# Reshaping an antibody interface against a cubilin CUB domain

The target is a CUB domain of human cubilin: CGGTLYGDRGSFTSPGYPGTYPNNTYCEWVLVAPAGRLVTINFYFISIDDPGDCVQNYLTLYDGPNASSPSSGPYCGGDTSIAPFVASSNQVFIKFHADYARRPSAFRLTWDS

The starting antibody Fv (chains numbered sequentially, with H: for heavy, L: for light and no prefix for the target): VH: QVQLQESGPGLVKPSETLSLTCTVSGFSHSSYSDHWVRQAPGKGLEWLGVIYYNGTTYYNTPFTSRLTISVDTSKNQFSLKLSSVTAADTAVYYCARISRRNRQHWGQGTLVTVSS VL: EIVLTQSPDFQSVTPKEKVTITCRASQSVLFLLHWYQQKPDQSPKLLIKHAEDLESGIPSRFSGSGSGTDFTLTINSLEAEDAATYYCQQSLILPLTFGQGTKLEIK

All structures and binding effects here are computed estimates, and none has been tested by experiment.

## The light-chain loops and CDR-H3

What do the replacements H:Asn102→Arg and L:Glu52→Asp do to the starting design?

They are computed to be strongly unfavorable. Originally, L:Glu52 in CDR-L2 forms salt bridges with Arg102 and Arg103, while H:Asn102 in CDR-H3 makes no lasting contact. The model cannot place this candidate reliably on the target, so contacts cannot explain the result. The starting design remains the incumbent.

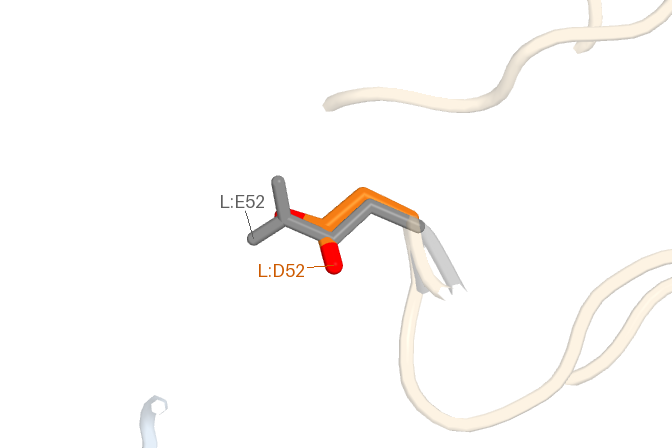
L:Glu52→Asp is shown with the old binder laid onto the new pose, the old side chain gray and the new one orange; target residues, blue in close-ups, are too distant to appear. Dashes in these pictures mark polar contacts in a single prediction; the description keeps to bonds found in a majority of the models.

How does L:Glu52→Asp fare alongside L:Leu32→Val and L:Ser91→Ala?

This candidate is more likely to bind, by the model. The shorter L:Asp52 still pairs with Arg102 and Arg103, and L:Val32 rests against Ser47 and Gly78 as leucine does. L:Ala91 grazes Thr80, like serine, and also Gly78. L:His50 gains contact with Gly77 and a hydrogen bond to the Gly78 backbone, while L:Ser67 leaves Pro104. Smaller side chains may let the light chain settle against these glycines. All three replacements carry forward.

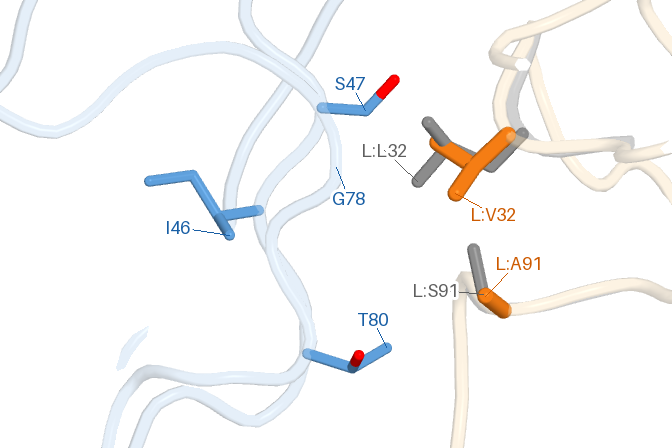
L:Leu32→Val and L:Ser91→Ala appear with Ile46, Ser47, Gly78 and Thr80.

## CDR-H1, CDR-H2 and CDR-L1

What follows from H:Tyr52→Leu, H:Arg101→Asn and L:Phe31→Leu?

Binding becomes far less likely, by the model, and the incumbent stays. In it, H:Tyr52 lies along Ser81, Ile82 and Ala83, L:Phe31 covers Ser47, Ile48, Asp49, Gly77 and Arg103, and H:Arg101 only skims the surface near Asp53 and Asp79. The candidate yields no dependable complex. Leucine may be a poor substitute for these broad, flat rings, though no replacement is tested alone.

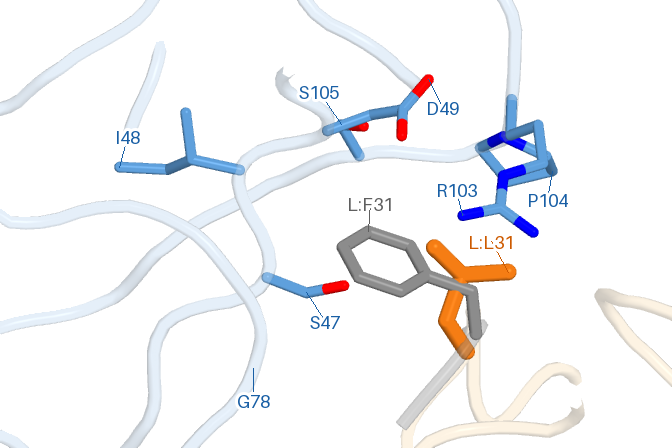
L:Phe31→Leu is drawn among target residues including Ser47, Ile48, Asp49 and Arg103.

What is the effect of H:Ser31→Gly with H:Tyr53→Asp?

The pair is computed to be unfavorable and is dropped. Glycine gives up serine's faint contact with Ser81, and aspartate hardly reaches Ala83, where the tyrosine rests. Hydrogen bonds rearrange around Thr80 and Ser81, and H:Arg100 loses its bond to the Pro74 backbone and its salt bridge with Asp79. A short, charged side chain is plausibly a poor partner for alanine's methyl group, but glycine could also loosen CDR-H1.

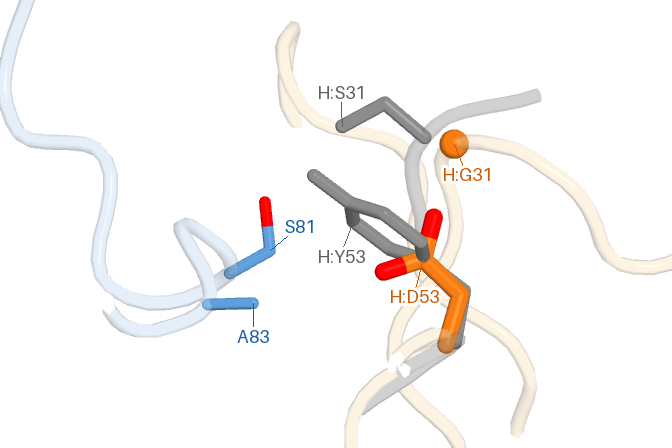
H:Tyr53→Asp and H:Ser31→Gly are shown with Ser81 and Ala83.

How do H:Ser31→Lys and L:Leu30→Phe compare with the incumbent?

They are computed to be favorable, and both are kept. Leucine touches Ser47 and Pro104, whereas the larger L:Phe30 also reaches Phe45, Ser105 and Ala106, a largely nonpolar patch suited to a ring. H:Lys31 exchanges a glancing contact with Ser81 for a hydrogen bond to Ser72. Together these gains apparently outweigh the lost salt bridge between H:Arg100 and Asp79.

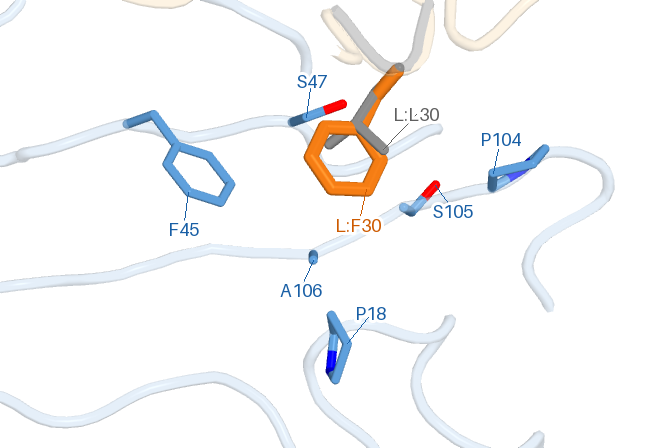
L:Leu30→Phe appears with Pro18, Phe45, Ser47, Pro104, Ser105 and Ala106.

## Around the target's Asn42, Asp79 and Arg103

What happens with H:Tyr58→Arg and H:Asn102→Arg?

The computed effect is about neutral, so the incumbent stands. Unlike tyrosine, H:Arg58 in CDR-H2 engages the target, hydrogen bonding to Asn42. H:Arg102 loses asparagine's light touch on Thr80 and finds no stable partner. H:Arg100 gains bonds to Asp79 and Ser81, but the links from H:Lys31 to Ser72, H:Arg101 to Asp53 and L:Asp52 to Arg102 disappear. Gains and losses seem to cancel.

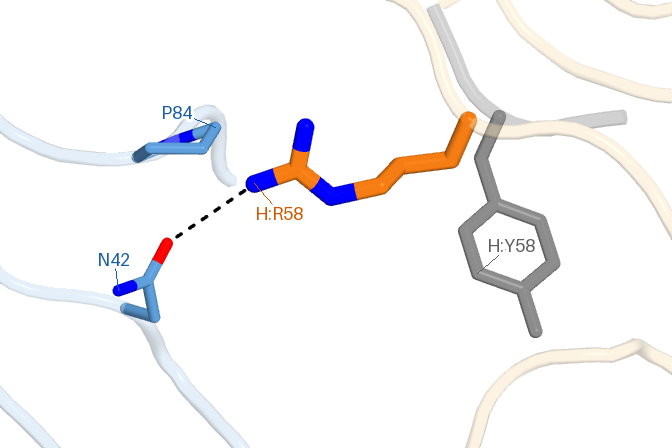
H:Tyr58→Arg is drawn with Asn42 and Pro84.

And if H:Asn102→Arg comes with H:Thr56→Ile?

That candidate is slightly less likely to bind, by the model, and is set aside. Isoleucine sits against Pro84 as threonine does, while H:Arg102 trades a marginal contact with Thr80 for marginal ones from Cys76 to Asp79. H:Arg101 again loses its salt bridge to Asp53, but other contacts form, including H:Tyr58 to Asn42, leaving no clear cause for the small decline.

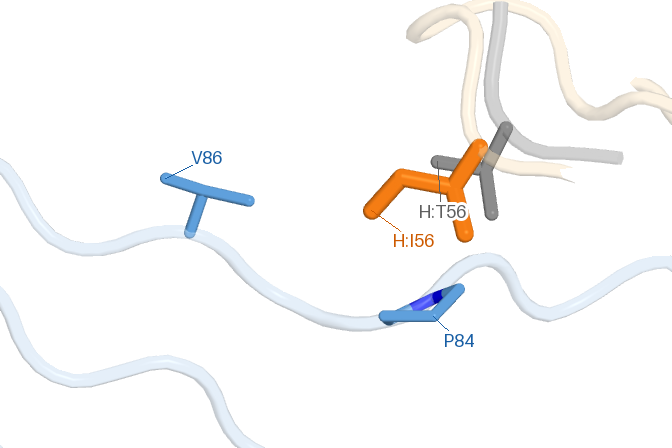
H:Thr56→Ile is shown beside Pro84 and Val86.

What comes of combining H:Tyr58→Arg, H:Asn102→Arg and H:Arg103→Lys?

Binding is about as likely as before, by the model, and nothing carries forward. H:Arg58 again bonds to Asn42, and H:Arg102 now forms a salt bridge with Asp79. Neither arginine nor lysine at H:103 holds a contact. The links from H:Lys31 to Ser72, H:Arg101 to Asp53 and L:Asp52 to Arg102 are lost, which may offset the new charge pair.

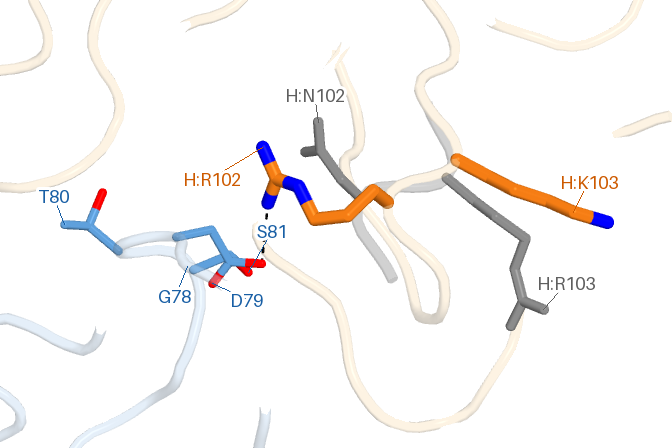
H:Asn102→Arg and H:Arg103→Lys appear with Gly78, Asp79, Thr80 and Ser81.

What if H:Lys31→Ser, L:Phe30→Leu and L:Ala91→Ser restore the starting residues at those positions?

The reversal is computed to be unfavorable, leaving the incumbent in place. Leucine touches Phe45, Ser47 and Pro104 but misses Ser105 and Ala106, and H:Ser31 lacks the bond to Ser72. Either residue at L:91 only brushes Gly78 and Thr80. Salt bridges to the target's Asp53 and Arg102 also go. The result fits a benefit from the ring's wider coverage without isolating it.

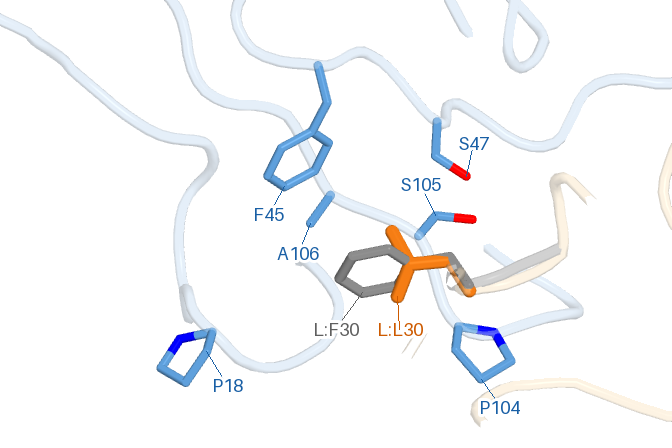
L:Phe30→Leu is drawn with Pro18, Phe45, Ser47 and Pro104 through Ala106.

Where do H:Asn102→Arg and L:Asp53→Glu leave the design?

They are computed to make little difference and are not kept. L:Asp53 has no regular partner, while the longer glutamate reaches Arg103 for a salt bridge. It also approaches the target's Asp49, so repulsion may cancel the attraction. H:Arg102 merely skirts Gly52, Cys76 and Gly77, while H:Arg101 parts from Asp53 and L:Ile93 from Phe45.

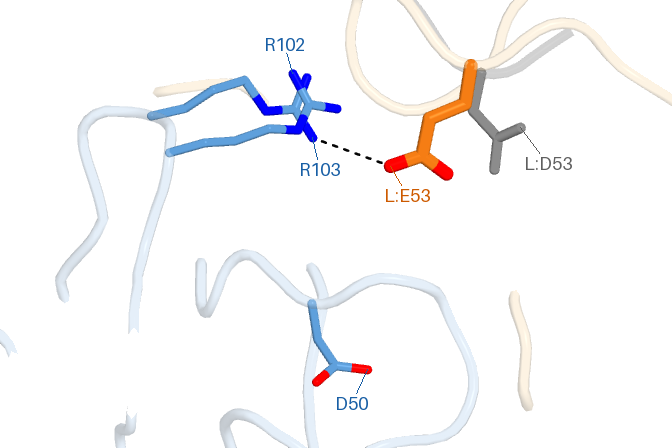
L:Asp53→Glu is shown with the target's Asp50, Arg102 and Arg103.

How does a candidate with H:Tyr58→Arg, H:Asn102→Arg and L:Leu96→Pro fare?

It is computed to be slightly favorable and becomes the incumbent. H:Arg58 bonds to Asn42, and H:Arg102 replaces asparagine's faint Thr80 contact with a hydrogen bond to the Cys76 backbone. H:Ile98 meets Ser81, although H:Arg101 loses Asp53. The two arginines alone are about neutral, so L:Pro96 appears to tip the balance. Like leucine it scarcely reaches Thr80, suggesting an indirect effect, perhaps on the shape of CDR-L3.

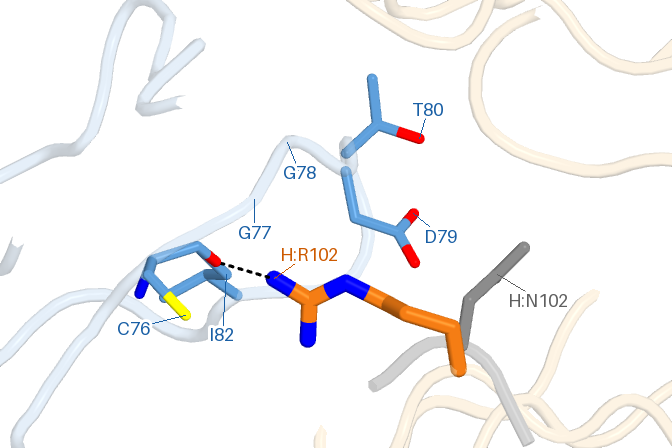
H:Asn102→Arg appears with Cys76 through Thr80 and Ile82.

## Around the target's Ser47 and Pro84

What results from H:Asn54→Phe, L:Phe31→Gly and L:Val32→His?

The candidate is far less likely to bind, by the model, and is discarded. Glycine gives up the ring's contacts with Ser47, Ile48, Asp49 and Gly77 and only grazes Arg103. H:Phe54 lies against Ala83 and Pro84 but lacks asparagine's hydrogen bond to the Pro84 backbone, and neighboring H:Tyr53 and H:Thr56 lose their contacts. L:His32 keeps valine's partners, Ser47 and Gly78, and adds hydrogen bonds to them. Those bonds apparently cannot compensate, and the missing L:Phe31 ring is a likely, though unproven, cause.

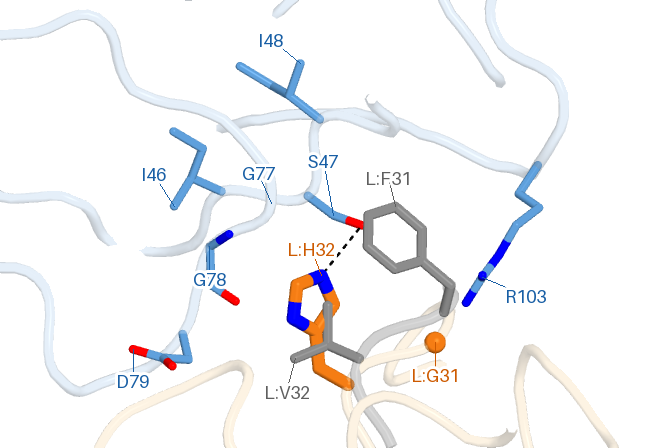
L:Val32→His and L:Phe31→Gly are drawn with Ile46 through Ile48, Gly77 through Asp79, and Arg103.

What do H:Arg102→Asp and L:Phe30→Leu change?

Their computed effect is unfavorable, so the incumbent stays. Aspartate trades arginine's bond to Cys76 for hydrogen bonds to Thr80, but brings a negative charge close to Asp79. Leucine retains Ser47 and Pro104 while losing Phe45, Ser105 and Ala106. Charge repulsion and reduced nonpolar coverage could each contribute.

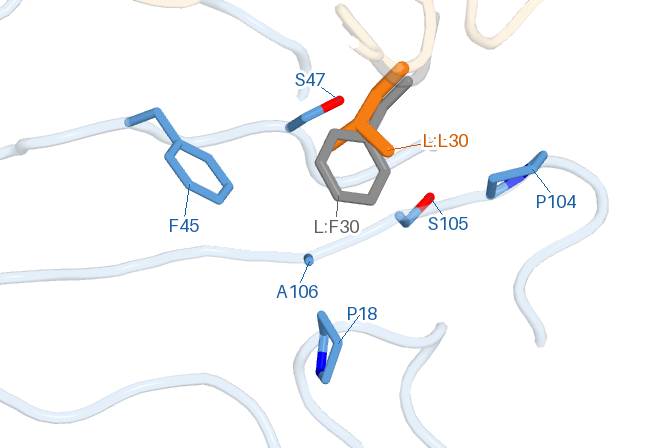
L:Phe30→Leu is shown among Pro18, Phe45, Ser47, Pro104, Ser105 and Ala106.

How does the design respond to H:Ser28→Thr and H:Thr56→Ile?

It becomes slightly more likely to bind, by the model, and both replacements are kept. Neither residue at H:28 engages the target, isoleucine preserves threonine's contact with Pro84, and L:Ala91 gains contact with Asp79. A nonpolar side chain may suit the proline ring, but H:Ile56 also appears in a slightly unfavorable candidate, so any benefit seems to depend on context.

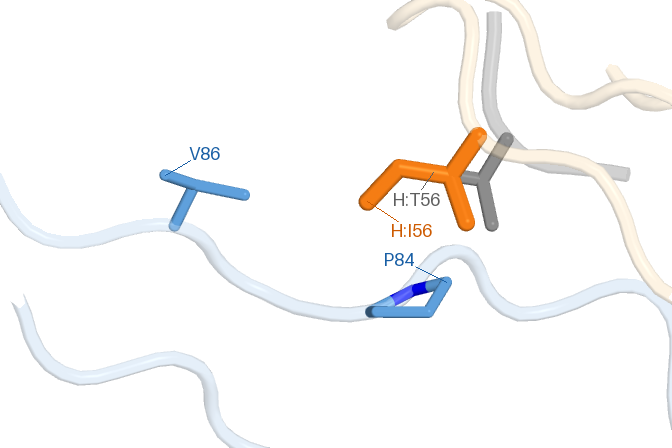
H:Thr56→Ile appears with Pro84 and Val86.

## The whole interface

The best design, far more likely to bind than the start by the model, has a confidently predicted interface: VH: QVQLQESGPGLVKPSETLSLTCTVSGFTHSKYSDHWVRQAPGKGLEWLGVIYYNGITRYNTPFTSRLTISVDTSKNQFSLKLSSVTAADTAVYYCARISRRRRQHWGQGTLVTVSS VL: EIVLTQSPDFQSVTPKEKVTITCRASQSVFFVLHWYQQKPDQSPKLLIKHADDLESGIPSRFSGSGSGTDFTLTINSLEAEDAATYYCQQALILPPTFGQGTKLEIK

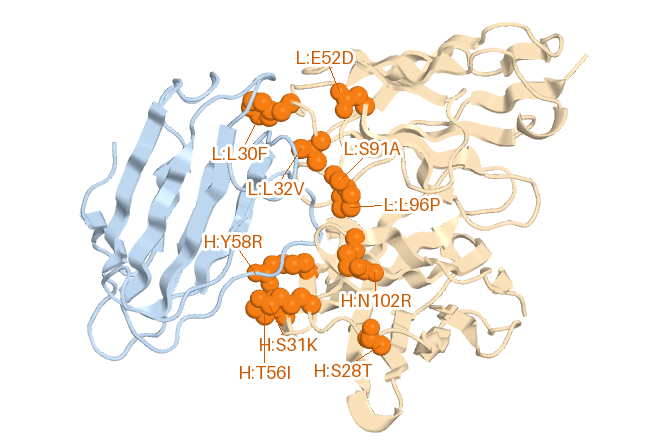
The final complex shows the target in pale blue and the binder in pale orange, with side chains that differ from the start as orange spheres.

The predictions favor aromatic rings across this target's surface. L:Phe30 covers Phe45 and Pro104 through Ala106, L:Phe31 spans Ser47 through Asp49, and H:Tyr52 and H:Tyr53 cover the stretch from Ser81 to Pro84. Compact L:Val32 and L:Ala91 fit beside Gly78 through Thr80, while nonpolar L:Leu92 and L:Ile93 meet Phe45.

Around these, the favored design has an acid at L:52 facing Arg102 and Arg103, with hydrogen bonds from H:Asn54 to the Pro84 backbone, H:Arg58 to Asn42, H:Arg100 to the Pro74 backbone and L:His50 to the Gly78 backbone.

The predictions argue against shrinking the aromatic side chains, placing acids beside Ala83 or Asp79, or assuming that an added salt bridge brings a net gain. Because the replacements come in groups, these preferences are better supported as combinations than one at a time.